Interviewer: The target is the FeS cluster biogenesis domain-containing protein from Fundicoccus ignavus.

Target sequence: MMELTFTEAAVSALSERHAVNQLSLFYDAGTEVCACANSGVFRLIANDNNDPYDTIIDTNLGQVKAQGWAMIYLDAHNVIDYSSDRHSFVLKSERGFLNLNLSLKVLPNETVASK

Starting minibinder: SPMVDWLADVIRKLREYVENLKASNASRRRKEELKRFLDKVIIDLRNMLDVPEKDPSVRRRVRRLKRRLDEIEKILEEVVN

The predicted pose of the binder on its target:
């Protein structure tokens, strides 16, 4: 099965943003409003209590929710890194970069617990 | 071409997913919902393949991948029947 790992830099960047809980890897396919092709993109969502997900990925940060059909865009070994130079998360794999600007959305939640 | 290699792998996995969906016992409503997303995926993959390429061998691979997308689209139409 496919693997997903966060680098130390990514873990640190998520921790600084209080975004290490209830993580989802969401593929945003866009809307059907326009016939022009808007390529979908992966996003990270923290504090995600919504339930469009039917798949769980085990990672070094625990379970990450995902959409099963969107896993076709990933490879066998996927890595989420953080680039301080670009100020963005990066999704990459053994084949190269999959998304150089992986956005993070932190939903409102009381998951910021310093205890 | 690393991009074409990646697209070939995505298209292979897409075919597997669509064939499994067709064979699954998922409800018609669920199959129709997934088809809406997968139709968008096919459009996106066609657009990624529709980029000018100067290498003739890469162009031949791209034509082959476009034919595979046509085949997948036919299978996907059968999913909801």
């Amino acid at each position: 099965m496919m693997e997903l790992t966060f680098t130390e830099a990514a873990v640190s960047a998520l921790s600084e943003r209080h975004a290490v809980n209830q993580l989802s890897l969401f593929y945003d396919a866009g809307t059907e409003v326009c016939a022009c092709a808007n390529s979908g993109v992966f996003r990270l969502i923290a504090n995600d209590n919504n339930d469009p997900y039917d798949t769980i990925i085990d990672t070094n940060l625990g379970q990450v929710k995902a959409q099963g059909w969107a896993m076709i865009y990933l490879d066998a070994h996927n890595v989420i890194d953080y680039s301080s130079d670009r100020h963005s998360f990066v999704l990459k794999s053994e084949r190269g970069f999959l998304n150089l600007n992986l956005s993070l959305k932190v939903l409102p939640n009381e998951t910021v617990a310093s205890k | 071409s690393p991009m074409v290699d990646w697209l070939a792998d995505v298209i292979r996995k897409l075919r597997e997913y669509v064939e499994n969906l067709k064979a699954s016992n998922a409800s018609r409503r669920r199959k129709e919902e997934l088809k809406r997303f997968l139709d968008k995926v096919i459009i996106d993959l066609r657009n990624m393949l529709d980029v000018p390429e100067k290498d003739p061998s890469v162009r031949r691979r791209v034509r082959r991948l476009k034919r595979r997308l046509d085949e997948i689209e036919k299978i996907l139409e059968e999913v909801v029947n």

Designer: All structures and effects on binding here are computed, and none has been measured.

Interviewer: What does Arg68Glu do, in the binder's third helix?

Designer: It ranks higher and is carried forward. Neither side chain holds a contact with the target, and binder Asp44 stops resting against target Ser39, so the contacts don't explain the gain.

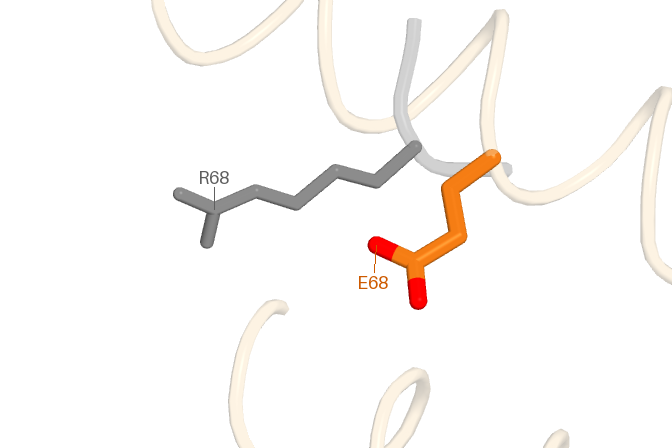
Arg68Glu, with no target residue close enough to draw; close-ups show the old side chain gray, the new one orange and target residues blue. In every panel, a dashed line is a polar contact in that particular model; the discussion ignores those that don't recur across predictions.

Interviewer: And Val10Tyr, in the first helix?

Designer: That variant ranks far lower. Valine sits against target Ile72 and Tyr73, whereas with tyrosine no reliable binding arrangement emerges. The ring is probably too big for the space.

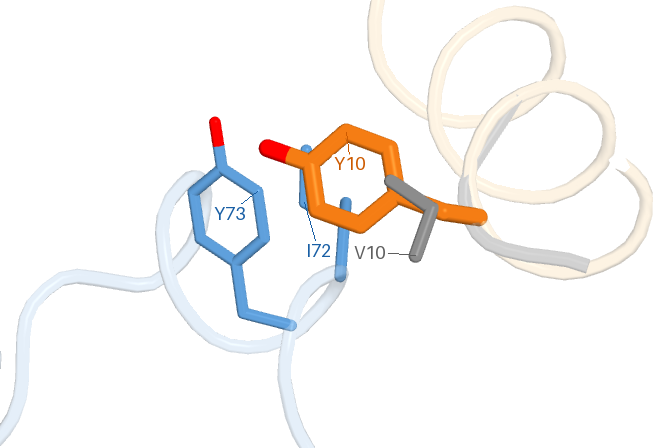
Val10Tyr overlaid on the earlier design's pose, with target Ile72 and Tyr73.

Interviewer: What about Leu34Lys, in the second helix?

Designer: It falls far below the best design so far. Leucine grazes target Trp69, while lysine forms a salt bridge with target Asp54. Binder Asp44 regains target Ser39, but binder Arg30 loses its own bridge to Asp54, and binder Lys13 its hydrogen bond to the target's Ile72 backbone. The new charge pair seems to displace more useful interactions.

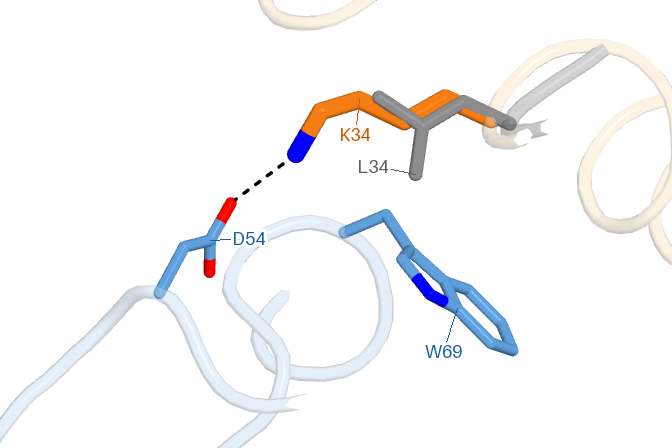
Leu34Lys beside target Asp54 and Trp69.

Interviewer: How does Tyr17Val fare, in the first helix?

Designer: Far lower. Tyrosine lies against target Gly68 and Trp69, and the valine variant can't be placed on the target with confidence. A short, branched side chain probably can't cover that surface.

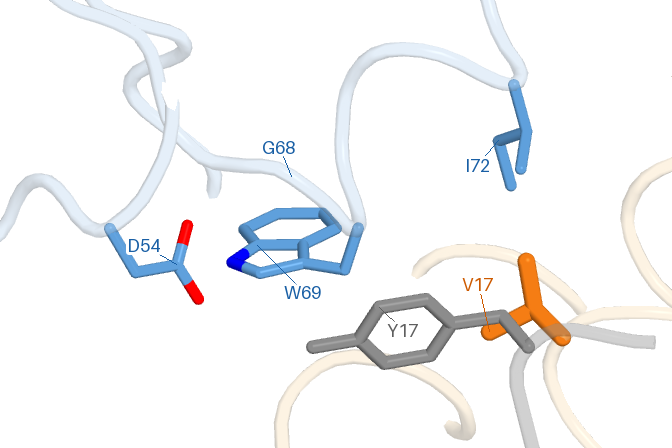
Tyr17Val with target Asp54, Gly68, Trp69 and Ile72.

Interviewer: And Leu14Pro, one turn earlier?

Designer: The ranking drops steeply. Leucine contacts target Ile72, and proline leaves the docking uncertain. It likely both removes hydrophobic contact and disrupts the helix, since it lacks a backbone amide hydrogen.

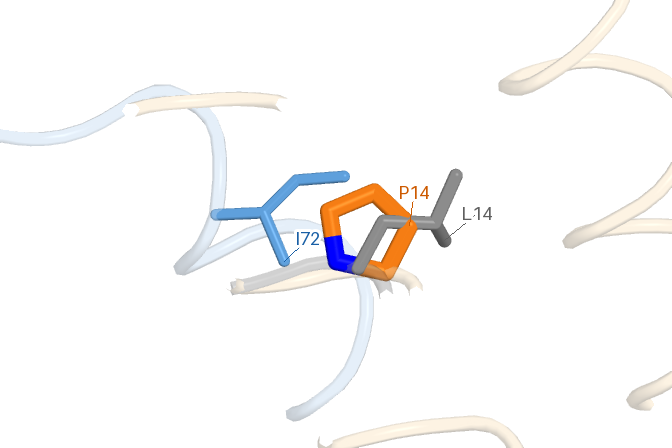
Leu14Pro overlaid on the earlier design's pose, with target Ile72.

Interviewer: What happens with Arg30Lys, in the second helix?

Designer: It ranks lower. Arginine makes a salt bridge with target Asp54, which lysine only brushes. The charge is unchanged, so arginine's reach and broad guanidinium group may be what matters.

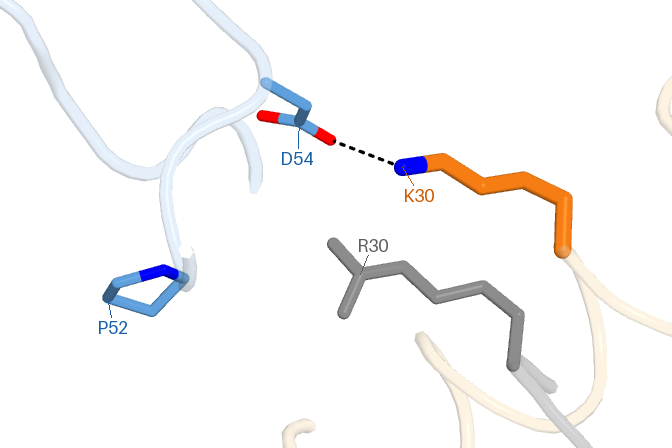
Arg30Lys near target Pro52 and Asp54.

Interviewer: And Phe37His, along the same helix?

Designer: This one ranks higher and becomes the best design so far. Both rings lie against target Trp69. A smaller, more polar ring may suit this spot, though the contacts don't show why.

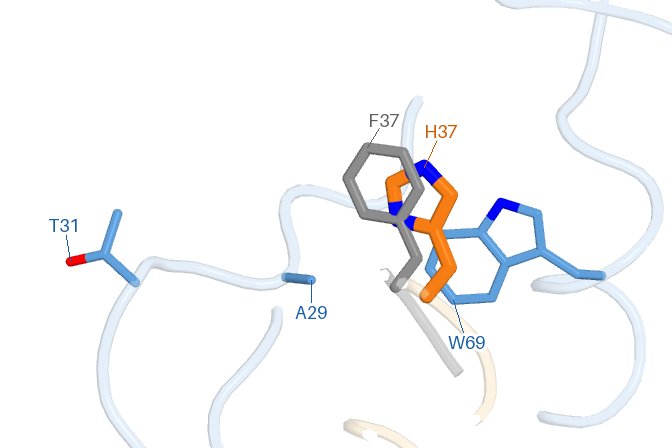
Phe37His with target Ala29, Thr31 and Trp69.

Interviewer: Back in the first helix, what about Tyr17Leu?

Designer: It ranks much lower. Leucine keeps target Trp69 but loses Gly68, and new contacts from binder Asp9 to target Arg95 and binder Leu34 to Trp69 don't compensate. Together with valine, this suggests the site needs tyrosine's size or shape beyond mere hydrophobicity.

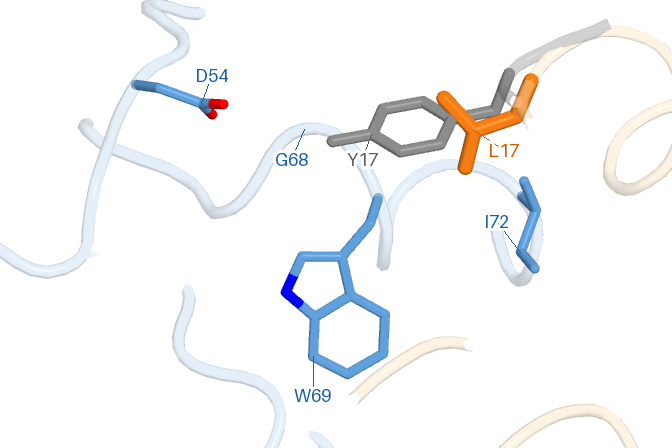
Tyr17Leu with target Asp54, Gly68, Trp69 and Ile72.

Interviewer: What does Lys40Ala do, in the second helix?

Designer: It sends the design far down the ranking. Lysine lightly touches the target loop at Ala29, Thr31 and Glu32, while alanine holds no contact, although binder Leu34 settles against target Trp69. Lysine's length and its charge near Glu32 may count for more than such light contact suggests.

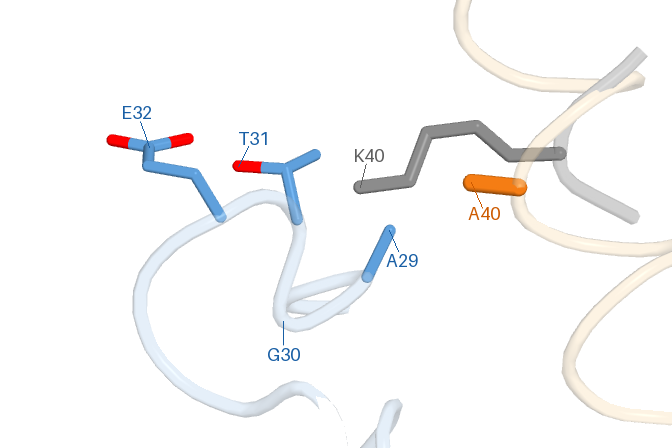
Lys40Ala beside target Ala29, Gly30, Thr31 and Glu32.

Interviewer: And next door, Val41Ala?

Designer: That ranks higher, so it joins the two swaps already kept. Valine presses on target Trp69 and Tyr73; alanine only skims them, and binder Leu38 now rests against Trp69. The smaller side chain may let the helix seat better, and alanine also favors helical structure.

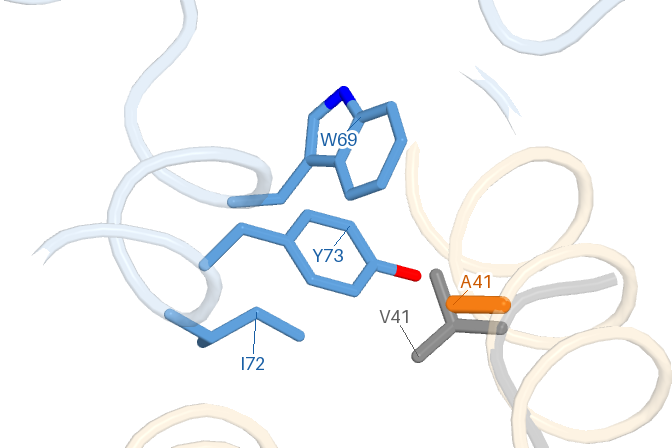
Val41Ala with target Trp69, Ile72 and Tyr73.

Interviewer: How about Leu38Gln, a turn before it?

Designer: It comes out far lower. Leucine's contact with target Trp69 fades to a slight touch with glutamine. A polar amide is probably a poor replacement for a hydrophobic side chain against that ring.

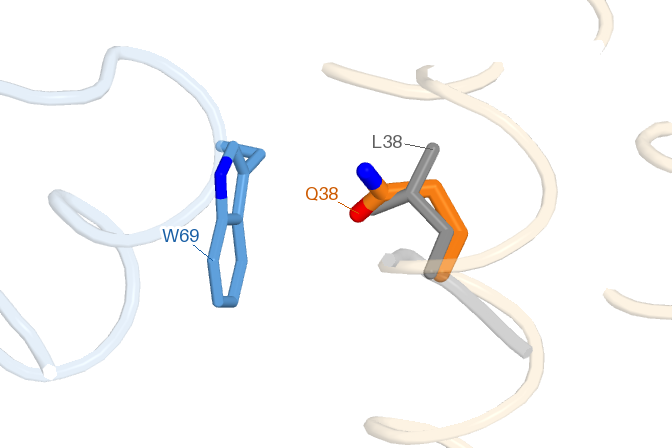
Leu38Gln beside target Trp69.

Interviewer: And Ala41Leu?

Designer: Much lower than the best design so far. Alanine just reaches target Trp69 and Tyr73, and leucine yields no dependable model of the complex. With alanine ahead of valine too, I infer there is little room here.

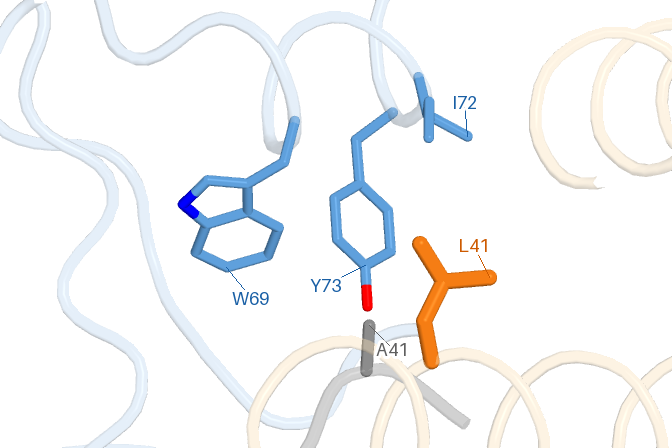
Ala41Leu with target Trp69, Ile72 and Tyr73.

Interviewer: What about Leu45Phe, further along that helix?

Designer: The variant ranks far lower. Leucine grazes target Tyr73, while phenylalanine presses on both Ile72 and Tyr73, and binder Leu34 gains target Trp69. However, binder Lys40 loses a hydrogen bond to the target's Ala29 backbone. The extra bulk may shift the helix, so more contact needn't mean a better fit.

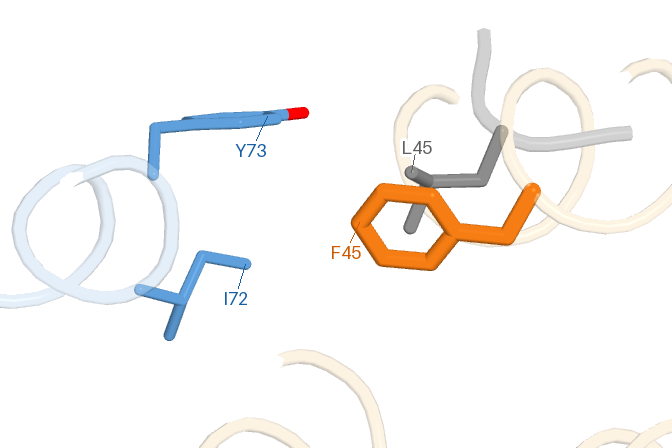
Leu45Phe with target Ile72 and Tyr73.

Interviewer: And Leu14Glu, in the first helix?

Designer: It drops a long way in rank. Leucine's contact with target Ile72 gives way to an uncertain docking. Glutamate tolerates helices, so this and the proline result together point to a need for hydrophobic contact, with a buried charge likely adding to the cost.

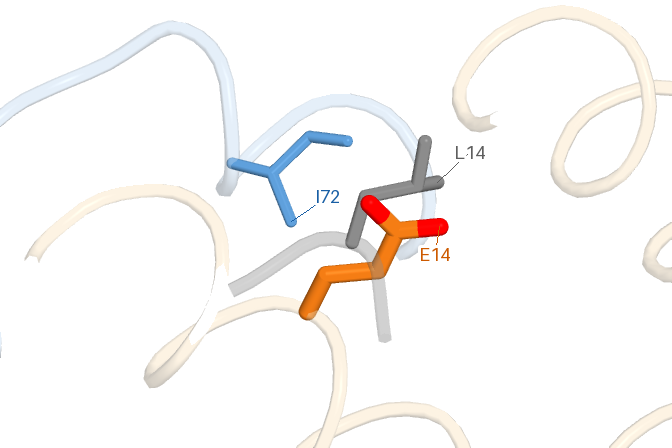
Leu14Glu beside target Ile72.

Interviewer: What comes of Asp44Glu, in the second helix?

Designer: A lower ranking. Aspartate lightly meets target Asn38, Ser39 and Gly40, whereas glutamate leans on Ser39. The shorter acid may fit this loop better, but the contacts don't settle it.

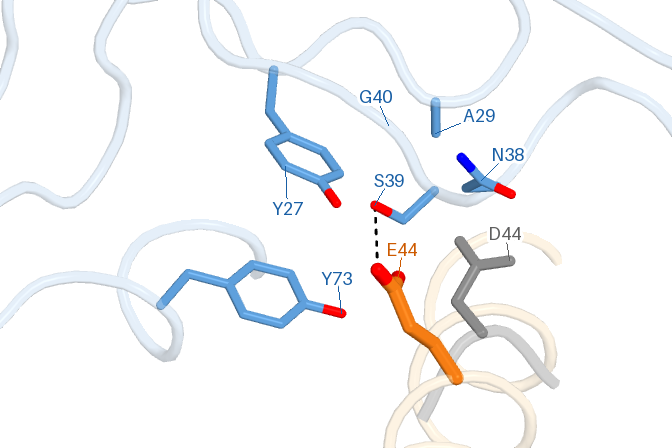
Asp44Glu with target Tyr27, Ala29, Asn38, Ser39, Gly40 and Tyr73.

Interviewer: And its neighbor, Ile43Met?

Designer: It ranks about the same, and isoleucine stays. Neither side chain has a lasting contact with the target, which may explain the indifference.

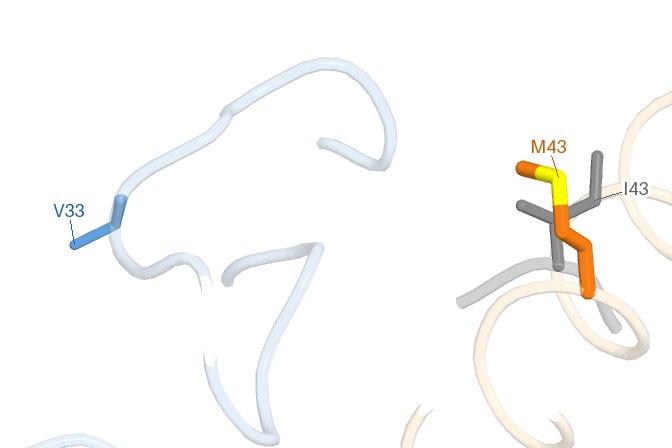
Ile43Met near target Val33.

Interviewer: What about Asn47Tyr, a turn further on?

Designer: The ranking is essentially unchanged, so asparagine remains. It brushes target Cys34 and Ala35, and tyrosine brushes only Ala35. The ring apparently finds little to grip.

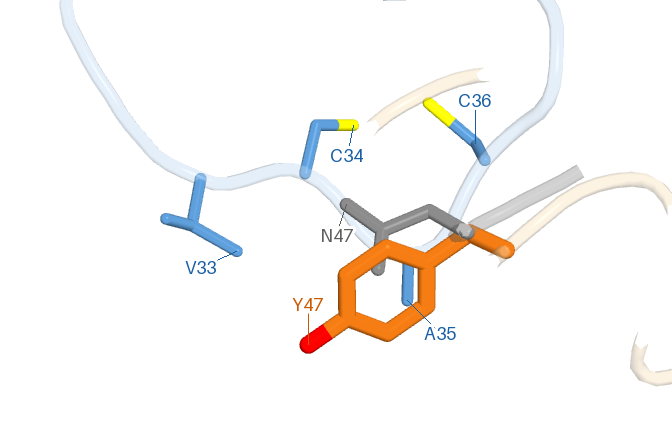
Asn47Tyr with target Val33, Cys34, Ala35 and Cys36.

Interviewer: Which design is best overall?

Designer: The one carrying Arg68Glu+Phe37His+Val41Ala. It ranks far higher than the start, and its interface is predicted with confidence.

Its sequence: SPMVDWLADVIRKLREYVENLKASNASRRRKEELKRHLDKAIIDLRNMLDVPEKDPSVRRRVRRLKRELDEIEKILEEVVN

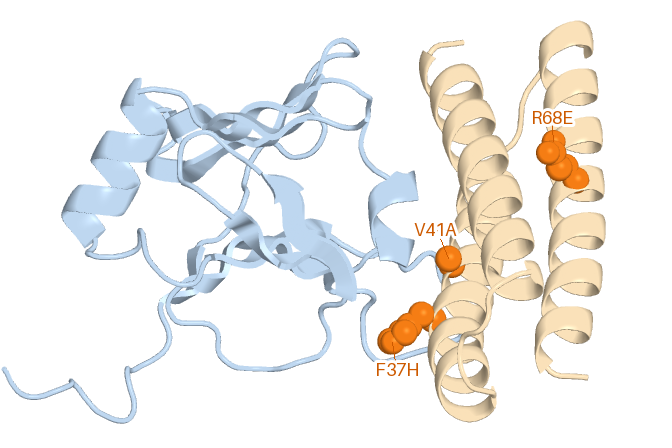
The whole final complex, with the target pale blue, the binder pale orange and the side chains that differ from the start as orange spheres.

Interviewer: What does this target want from a binder?

Designer: The predictions favor a close hydrophobic fit around the target's helical Trp69, Ile72 and Tyr73. On the binder, that means compact Val10, hydrophobic Leu14 and Leu38, aromatic Tyr17, histidine over phenylalanine at 37, and a small alanine at 41. Binder Trp6 also rests on target Tyr73, though no swap tests it.

Around that patch, they favor binder Arg30 pairing with target Asp54, binder Lys40 reaching the target's Ala29 backbone, and the short Asp44 by the target's Ser39 loop. Binder Lys13, also untested, hydrogen-bonds to the backbone of target Ile72 and Leu74. Away from the interface, glutamate is preferred to arginine at binder position 68, while 43 and 47 tolerate the swaps tried.

The predictions argue against extra bulk at binder positions 10, 41 and 45, proline or an acid at 14, a polar amide at 38, smaller side chains at 17 or 40, and a lysine at 34 that appears to compete with Arg30.